# Designing a minibinder against TonB

Target, the energy transducer TonB from Hymenobacter: MPVYKDGGGEGLMRFIAANTRYPAGHHESGKVFISFVITETGKVTAVYLQRGLGKPFDEEAVRVVKLLGDFTPYVERGIPSKISYTVPVFFPPKRK

Starting binder, 86 residues: DKEEEEKMEELIEVADNYVKKRAKQEGLSEEEMKFVLPQAVNVIKWFMKYLRKYLDDSDAEDFKKFVKDNIDFLIKNRKEQERKKR

Folding the sequences together gives this model.
């Protein structure tokens, strides 16, 4: 099972919240869902918008997910393979 | 935590049915299915383990849709890999 190397699922969501910036001049709140691919070597790639709130939020969410560091790769019977996941990006960011 | 286990099992069944449906539509071989099915189950287990607490009941239908969309990627990626090998 792929794991975000910098703190697993909690580290992943913490990184997203810490790096998400709220667009100036807006007041909307909600979630943007971003999909991405983890490569055979654990790199994040192919980041795309799954479901958005509107352009300034959607663009910021994509930018933040593109900043993610490495995961452990998905391995099935000793063979690393690409896998895709979807994460929420909150606006405003939830920084516990 | 019977409710969370039942939700997991329901989602796995939804994913299994969807993988089989899409595999017939896309003409996947049994060998290709052997890679895609475990990946689809992994996507669900990953979401339930790491993201479930960030989602609420209003996200349930969106979550099912996201699982299906991720499965569509898995199938497309598997077909591309098999085509390159041939």
């Amino acid at each position: 099972m792929p794991v975000y190397k910098d703190g697993g699922g909690e580290g992943l969501m913490r990184f997203i919240a810490a790096n998400t910036r709220y667009p100036a001049g807006h007041h909307e709140s909600g979630k943007v869902f971003i999909s991405f691919v983890i490569t055979e070597t654990g790199k994040v790639t192919a980041v795309y918008l799954q479901r958005g709130l509107g352009k300034p939020f959607d663009e910021e969410a994509v930018r933040v997910v593109k900043l993610l560091g490495d995961f452990t790769p998905y391995v099935e019977r000793g063979i690393p393979s690409k896998i895709s996941y979807t994460v929420p990006v909150f606006f405003p960011p939830k920084r516990k | 935590d019977k409710e969370e286990e039942e939700k997991m099992e329901e989602l796995i069944e939804v994913a299994d049915n969807y993988v089989k449906k899409r595999a017939k539509q896309e003409g996947l071989s049994e060998e290709e299915m052997k890679f895609v099915l475990p990946q689809a189950v992994n996507v669900i287990k990953w979401f339930m383990k790491y993201l479930r607490k960030y989602l609420d009941d209003s996200d349930a239908e969106d979550f099912k849709k996201f699982v299906k969309d991720n499965i569509d990627f898995l199938i497309k990626n598997r077909k591309e890999q098999e085509r390159k090998k041939r």

The site centres on the target's strand from I83 to P88, with helix residues L12 and M13, strand residues F33, Q50 and R51, and a loop carrying Y74 and E76 around it. All structures and binding outcomes here are computed predictions, not laboratory measurements.

Each step makes substitutions in the incumbent, the best design so far, and they carry forward only if it is displaced. Residues are the binder's unless marked as the target's.

## Contacts along binder helices 2 and 3

Would you expect W46F, L51F and Y54A to loosen the binder's hold? Yes, the predicted hold loosens. F46 keeps target L12 and Y85 but loses M1, V87 and the hydrogen bond to the target's P2 backbone, plausibly because phenylalanine is smaller and lacks a ring NH. F51 keeps leucine's partners, while A54 gives up target M13 for other contacts.

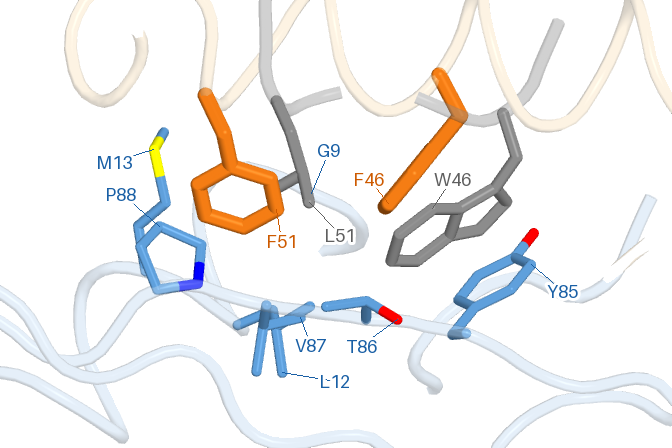
W46F and L51F, old side chains gray and new orange, beside target L12, M13 and Y85 in blue. Dashes in these pictures mark polar contacts in a single prediction; the text follows the consensus of the predictions, so the two can differ.

With K65F, F66Y and N70D, is binding tightened or loosened? Seemingly neither, in the prediction, so the incumbent stays. Y66 retains most of phenylalanine's packing, D70 still hydrogen-bonds to target S84 and T86, and position 65 hardly participates.

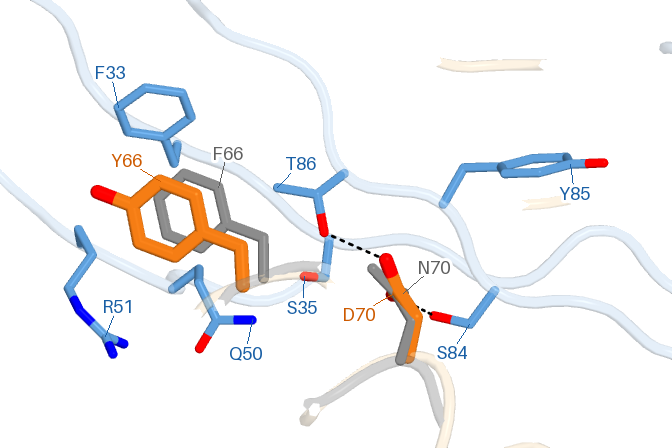
N70D and F66Y with target F33, R51, S84 and T86.

Do K49L, K53R and D62E sacrifice binding strength? Yes, much predicted strength is lost. R53 drops the salt bridge to target E10, E62 keeps the one to target R51, and L49 has no stable contact. The whole binder shifts, making the cause hard to place.

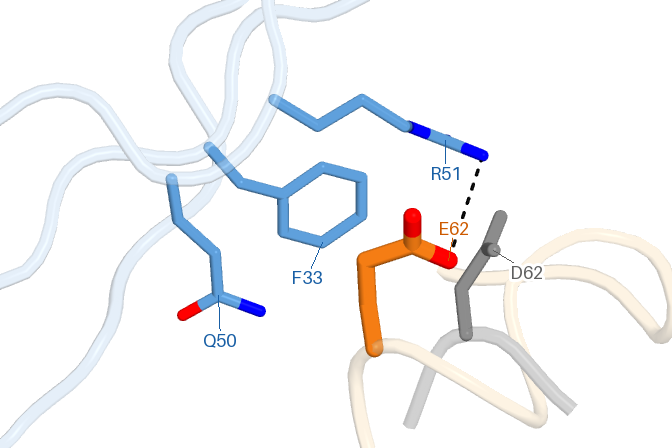
D62E with target F33, Q50 and R51.

Could you say whether F47Y, D59N and F66L favour binding? No, they are predicted to be unfavourable. Neutral N59 loses the salt bridge to target K31, and L66 no longer reaches target Q50 and R51; either loss may matter. Position 47 stays disengaged.

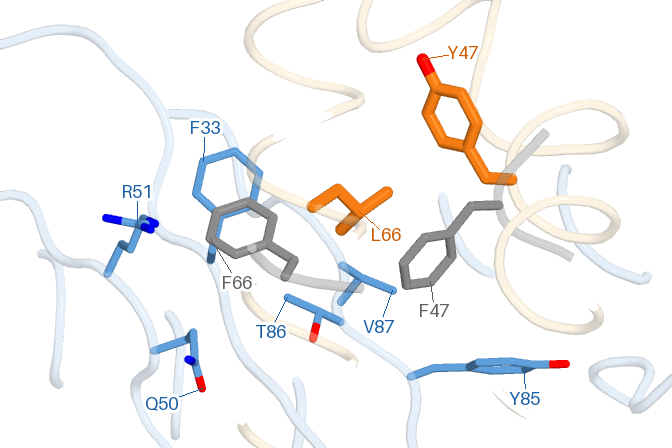
F66L and F47Y with target F33, Q50, R51 and T86.

## The target's N-terminus, helix and Y74 loop

Is binding lower or higher after P38R, N42M and D69N? Higher, as modelled, and this design becomes the incumbent. R38 forms a salt bridge with target E76, which proline only rested against. M42 trades a hydrogen bond to target Y85 for wider packing across target M1, P2, Y74, I83 and Y85, a largely nonpolar patch that probably suits flexible methionine. N69 retains the hydrogen bond to target Q50.

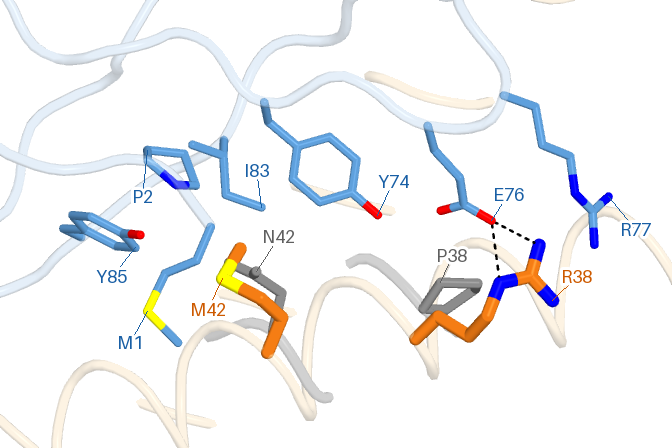
N42M and P38R with target M1, Y74, E76 and Y85.

Would you expect Q39E, L51Y and Y54V to loosen the hold? Yes, the computed hold loosens greatly. E39 loses glutamine's hydrogen bond to the target's K82 backbone and brings negative charge near target E76, a likely repulsion. V54 loses target M13, while Y51 keeps leucine's contacts.

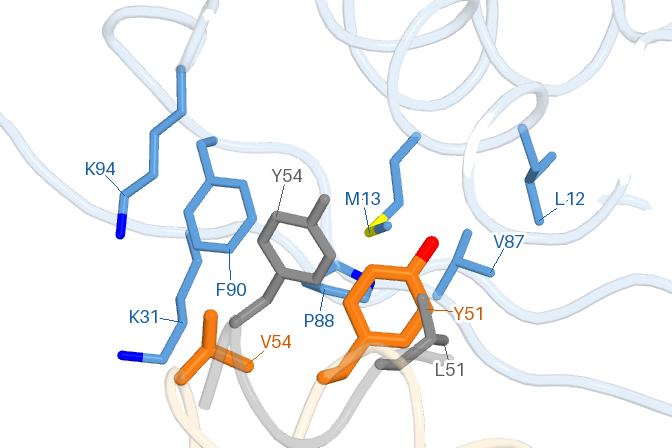
L51Y and Y54V with target M13, P88 and F90.

With M42F, W46L and N70T, is binding tightened or loosened? Much loosened, by the look of the prediction. F42 loses target Y85 and L46 exchanges target L12 for P2, suggesting a poorer fit to the nonpolar patch. Position 70 still only grazes target S84.

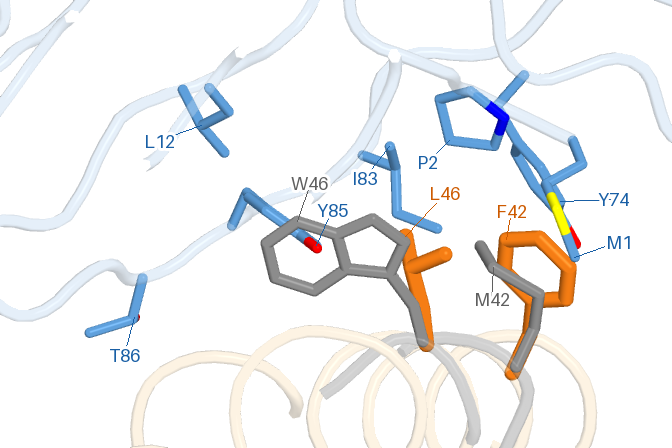
M42F and W46L with target P2, L12 and Y85.

Do Q39V, W46Q and N77D sacrifice strength? Yes, predicted strength falls sharply. Valine's side chain cannot hydrogen-bond to the target's K82 backbone, and Q46 loses target L12. New links from Q46 to target P2 and from D77 to target K82 apparently cannot compensate.

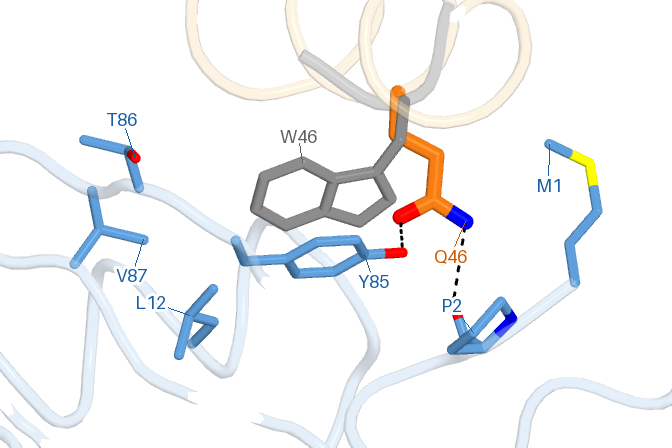
W46Q with target M1, P2, L12 and Y85.

## Along the target's central strand

Are F35Y, V43I and F47Y favourable for binding? No, they are modelled as unfavourable. Y35 adds a hydrogen bond to target S81, I43 keeps target I83 and Y85, and Y47 finds no lasting partner. These contacts do not explain the decline.

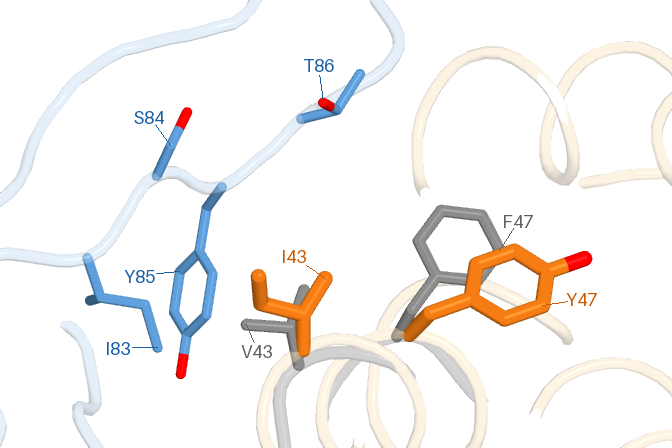
V43I and F47Y with target I83, Y85 and T86.

Is binding lower or higher after R38L, K45R and N77D? Lower, by prediction. L38 forfeits the salt bridge to target E76, and D77 the hydrogen bond to target S81, both plausible costs. Position 45 still just brushes target M1.

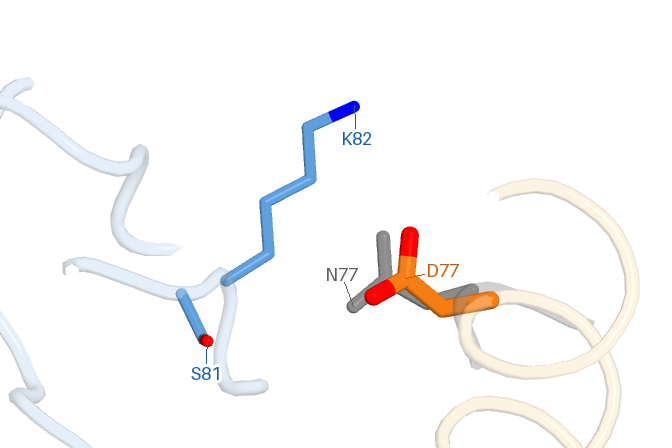
N77D with target S81 and K82.

## Around target F33, R51 and F90

Would you expect Y50N, Y54P and F66W to loosen the hold? Yes, the modelled hold is far looser. N50 stays against target G9, but P54 abandons target M13 and F90, and proline may also disturb the helix. Bulky W66 gains hydrogen bonds yet leaves target F33 and R51.

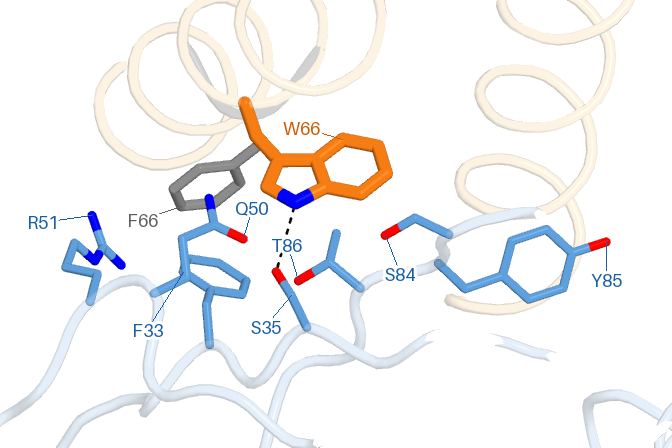
F66W with target F33, S35, Q50 and T86.

With L55N, F66S and N77L, is binding tightened or loosened? Greatly loosened, as computed. Polar N55 and S66 both give up packing against target F33, whose ring probably prefers nonpolar neighbours. L77 swaps target S81 and K82 for V37.

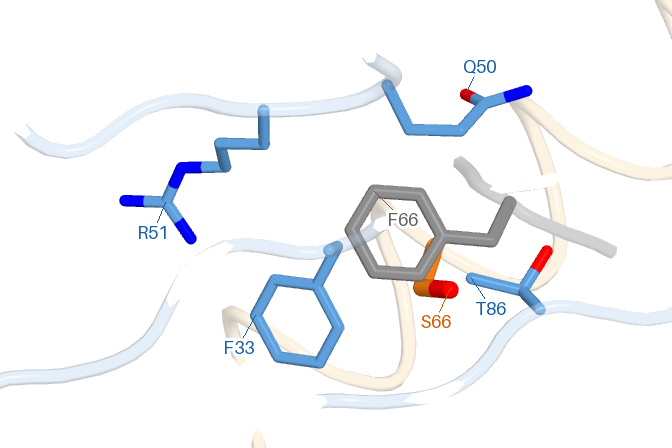
F66S with target F33, Q50, R51 and T86.

Do Y54I, F66V and Q81V sacrifice strength? Yes, the predicted loss is large. I54 still meets target M13 and F90, but V66 loses target Q50 and R51, perhaps being too short. V81 loses the hydrogen bond to target S81.

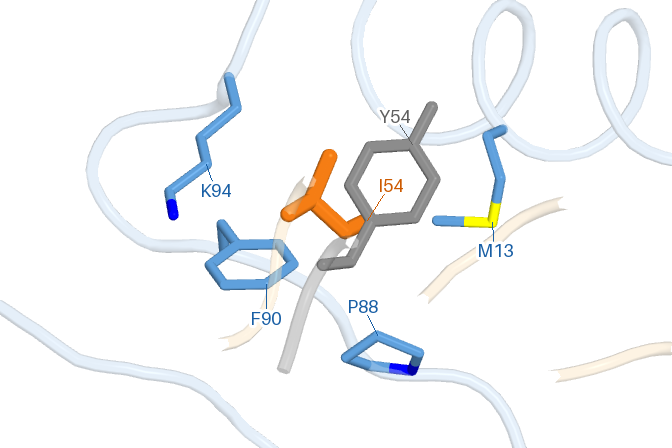
Y54I with target M13, F90 and K94.

Would you call F35A, L51F and F73Y favourable for binding? No, the prediction is unfavourable. A35 scarcely reaches target E76, Y73 loses target K82 and I83, and the larger F51 gains no partners. Thinner packing may be responsible.

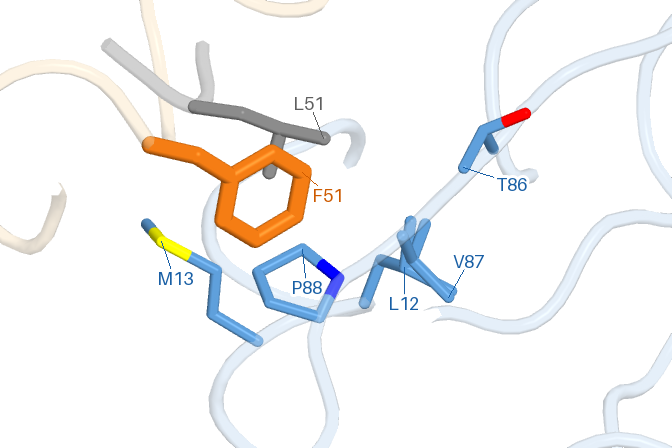
L51F with target M13, V87 and P88.

Is binding lower or higher after R38D, D62Y and N69Q? Far lower, as modelled. The salt bridges from position 38 to target E76 and from 62 to target R51 both vanish, which seems to outweigh Y62's added packing and hydrogen bond. Q69 still bonds to target Q50.

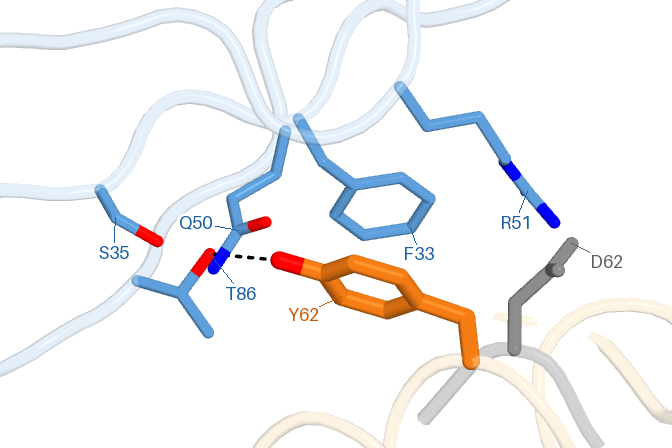
D62Y with target F33, R51 and T86.

Would you expect Y50E, F66I and Q81E to loosen the hold? No, the predicted hold tightens, giving a new incumbent. E50 adds a hydrogen bond to the backbone of target G9, where tyrosine only packed; a carboxylate is a good partner for a backbone NH. I66 loses target R51 but keeps F33, Q50 and T86. E81 loses target S81 and sits near the like-charged target E40, so it may be tolerated rather than helpful.

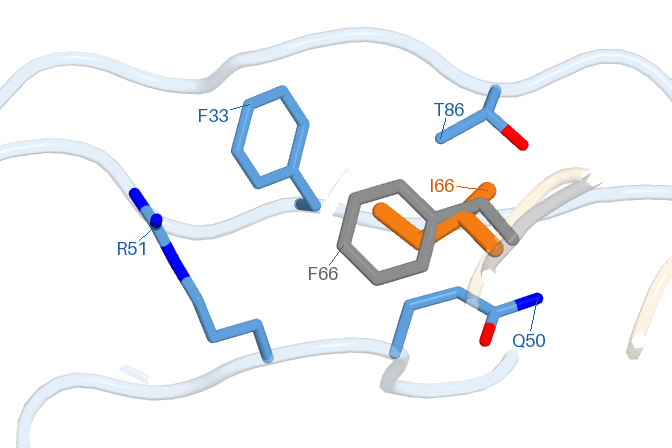
F66I with target F33, Q50, R51 and T86.

## The whole interface

The best design carries P38R, N42M, Y50E, F66I, D69N and Q81E, and is predicted to bind far better than the start: DKEEEEKMEELIEVADNYVKKRAKQEGLSEEEMKFVLRQAVMVIKWFMKELRKYLDDSDAEDFKKIVKNNIDFLIKNRKEEERKKR

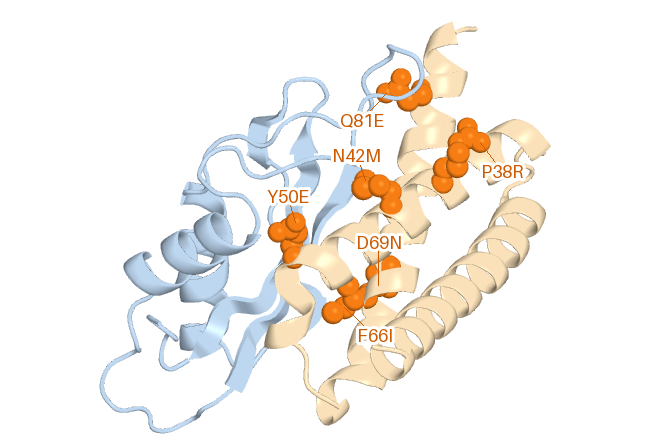
The final complex, target pale blue and binder pale orange, with side chains that differ from the start as orange spheres.

Because substitutions come in groups, each position's preference is an inference. The predictions favour a nonpolar core: M42, V43 and W46 around target I83, Y85 and L12; L51 and Y54 against target M13; L55 and I66 on target F33; and F73 on target V37. Position 66 need not be aromatic, although designs with leucine, valine, serine or tryptophan there fare worse.

Around that core, they favour complementary charges, with R38 facing target E76, and D59 and D62 facing target K31 and R51. They also favour polar side chains that reach the target's backbone, Q39 at target K82 and E50 at target G9. They argue against shrinking W46 or Y54, making position 51 aromatic, placing acids at 38 or 39, and offering small polar side chains to target F33.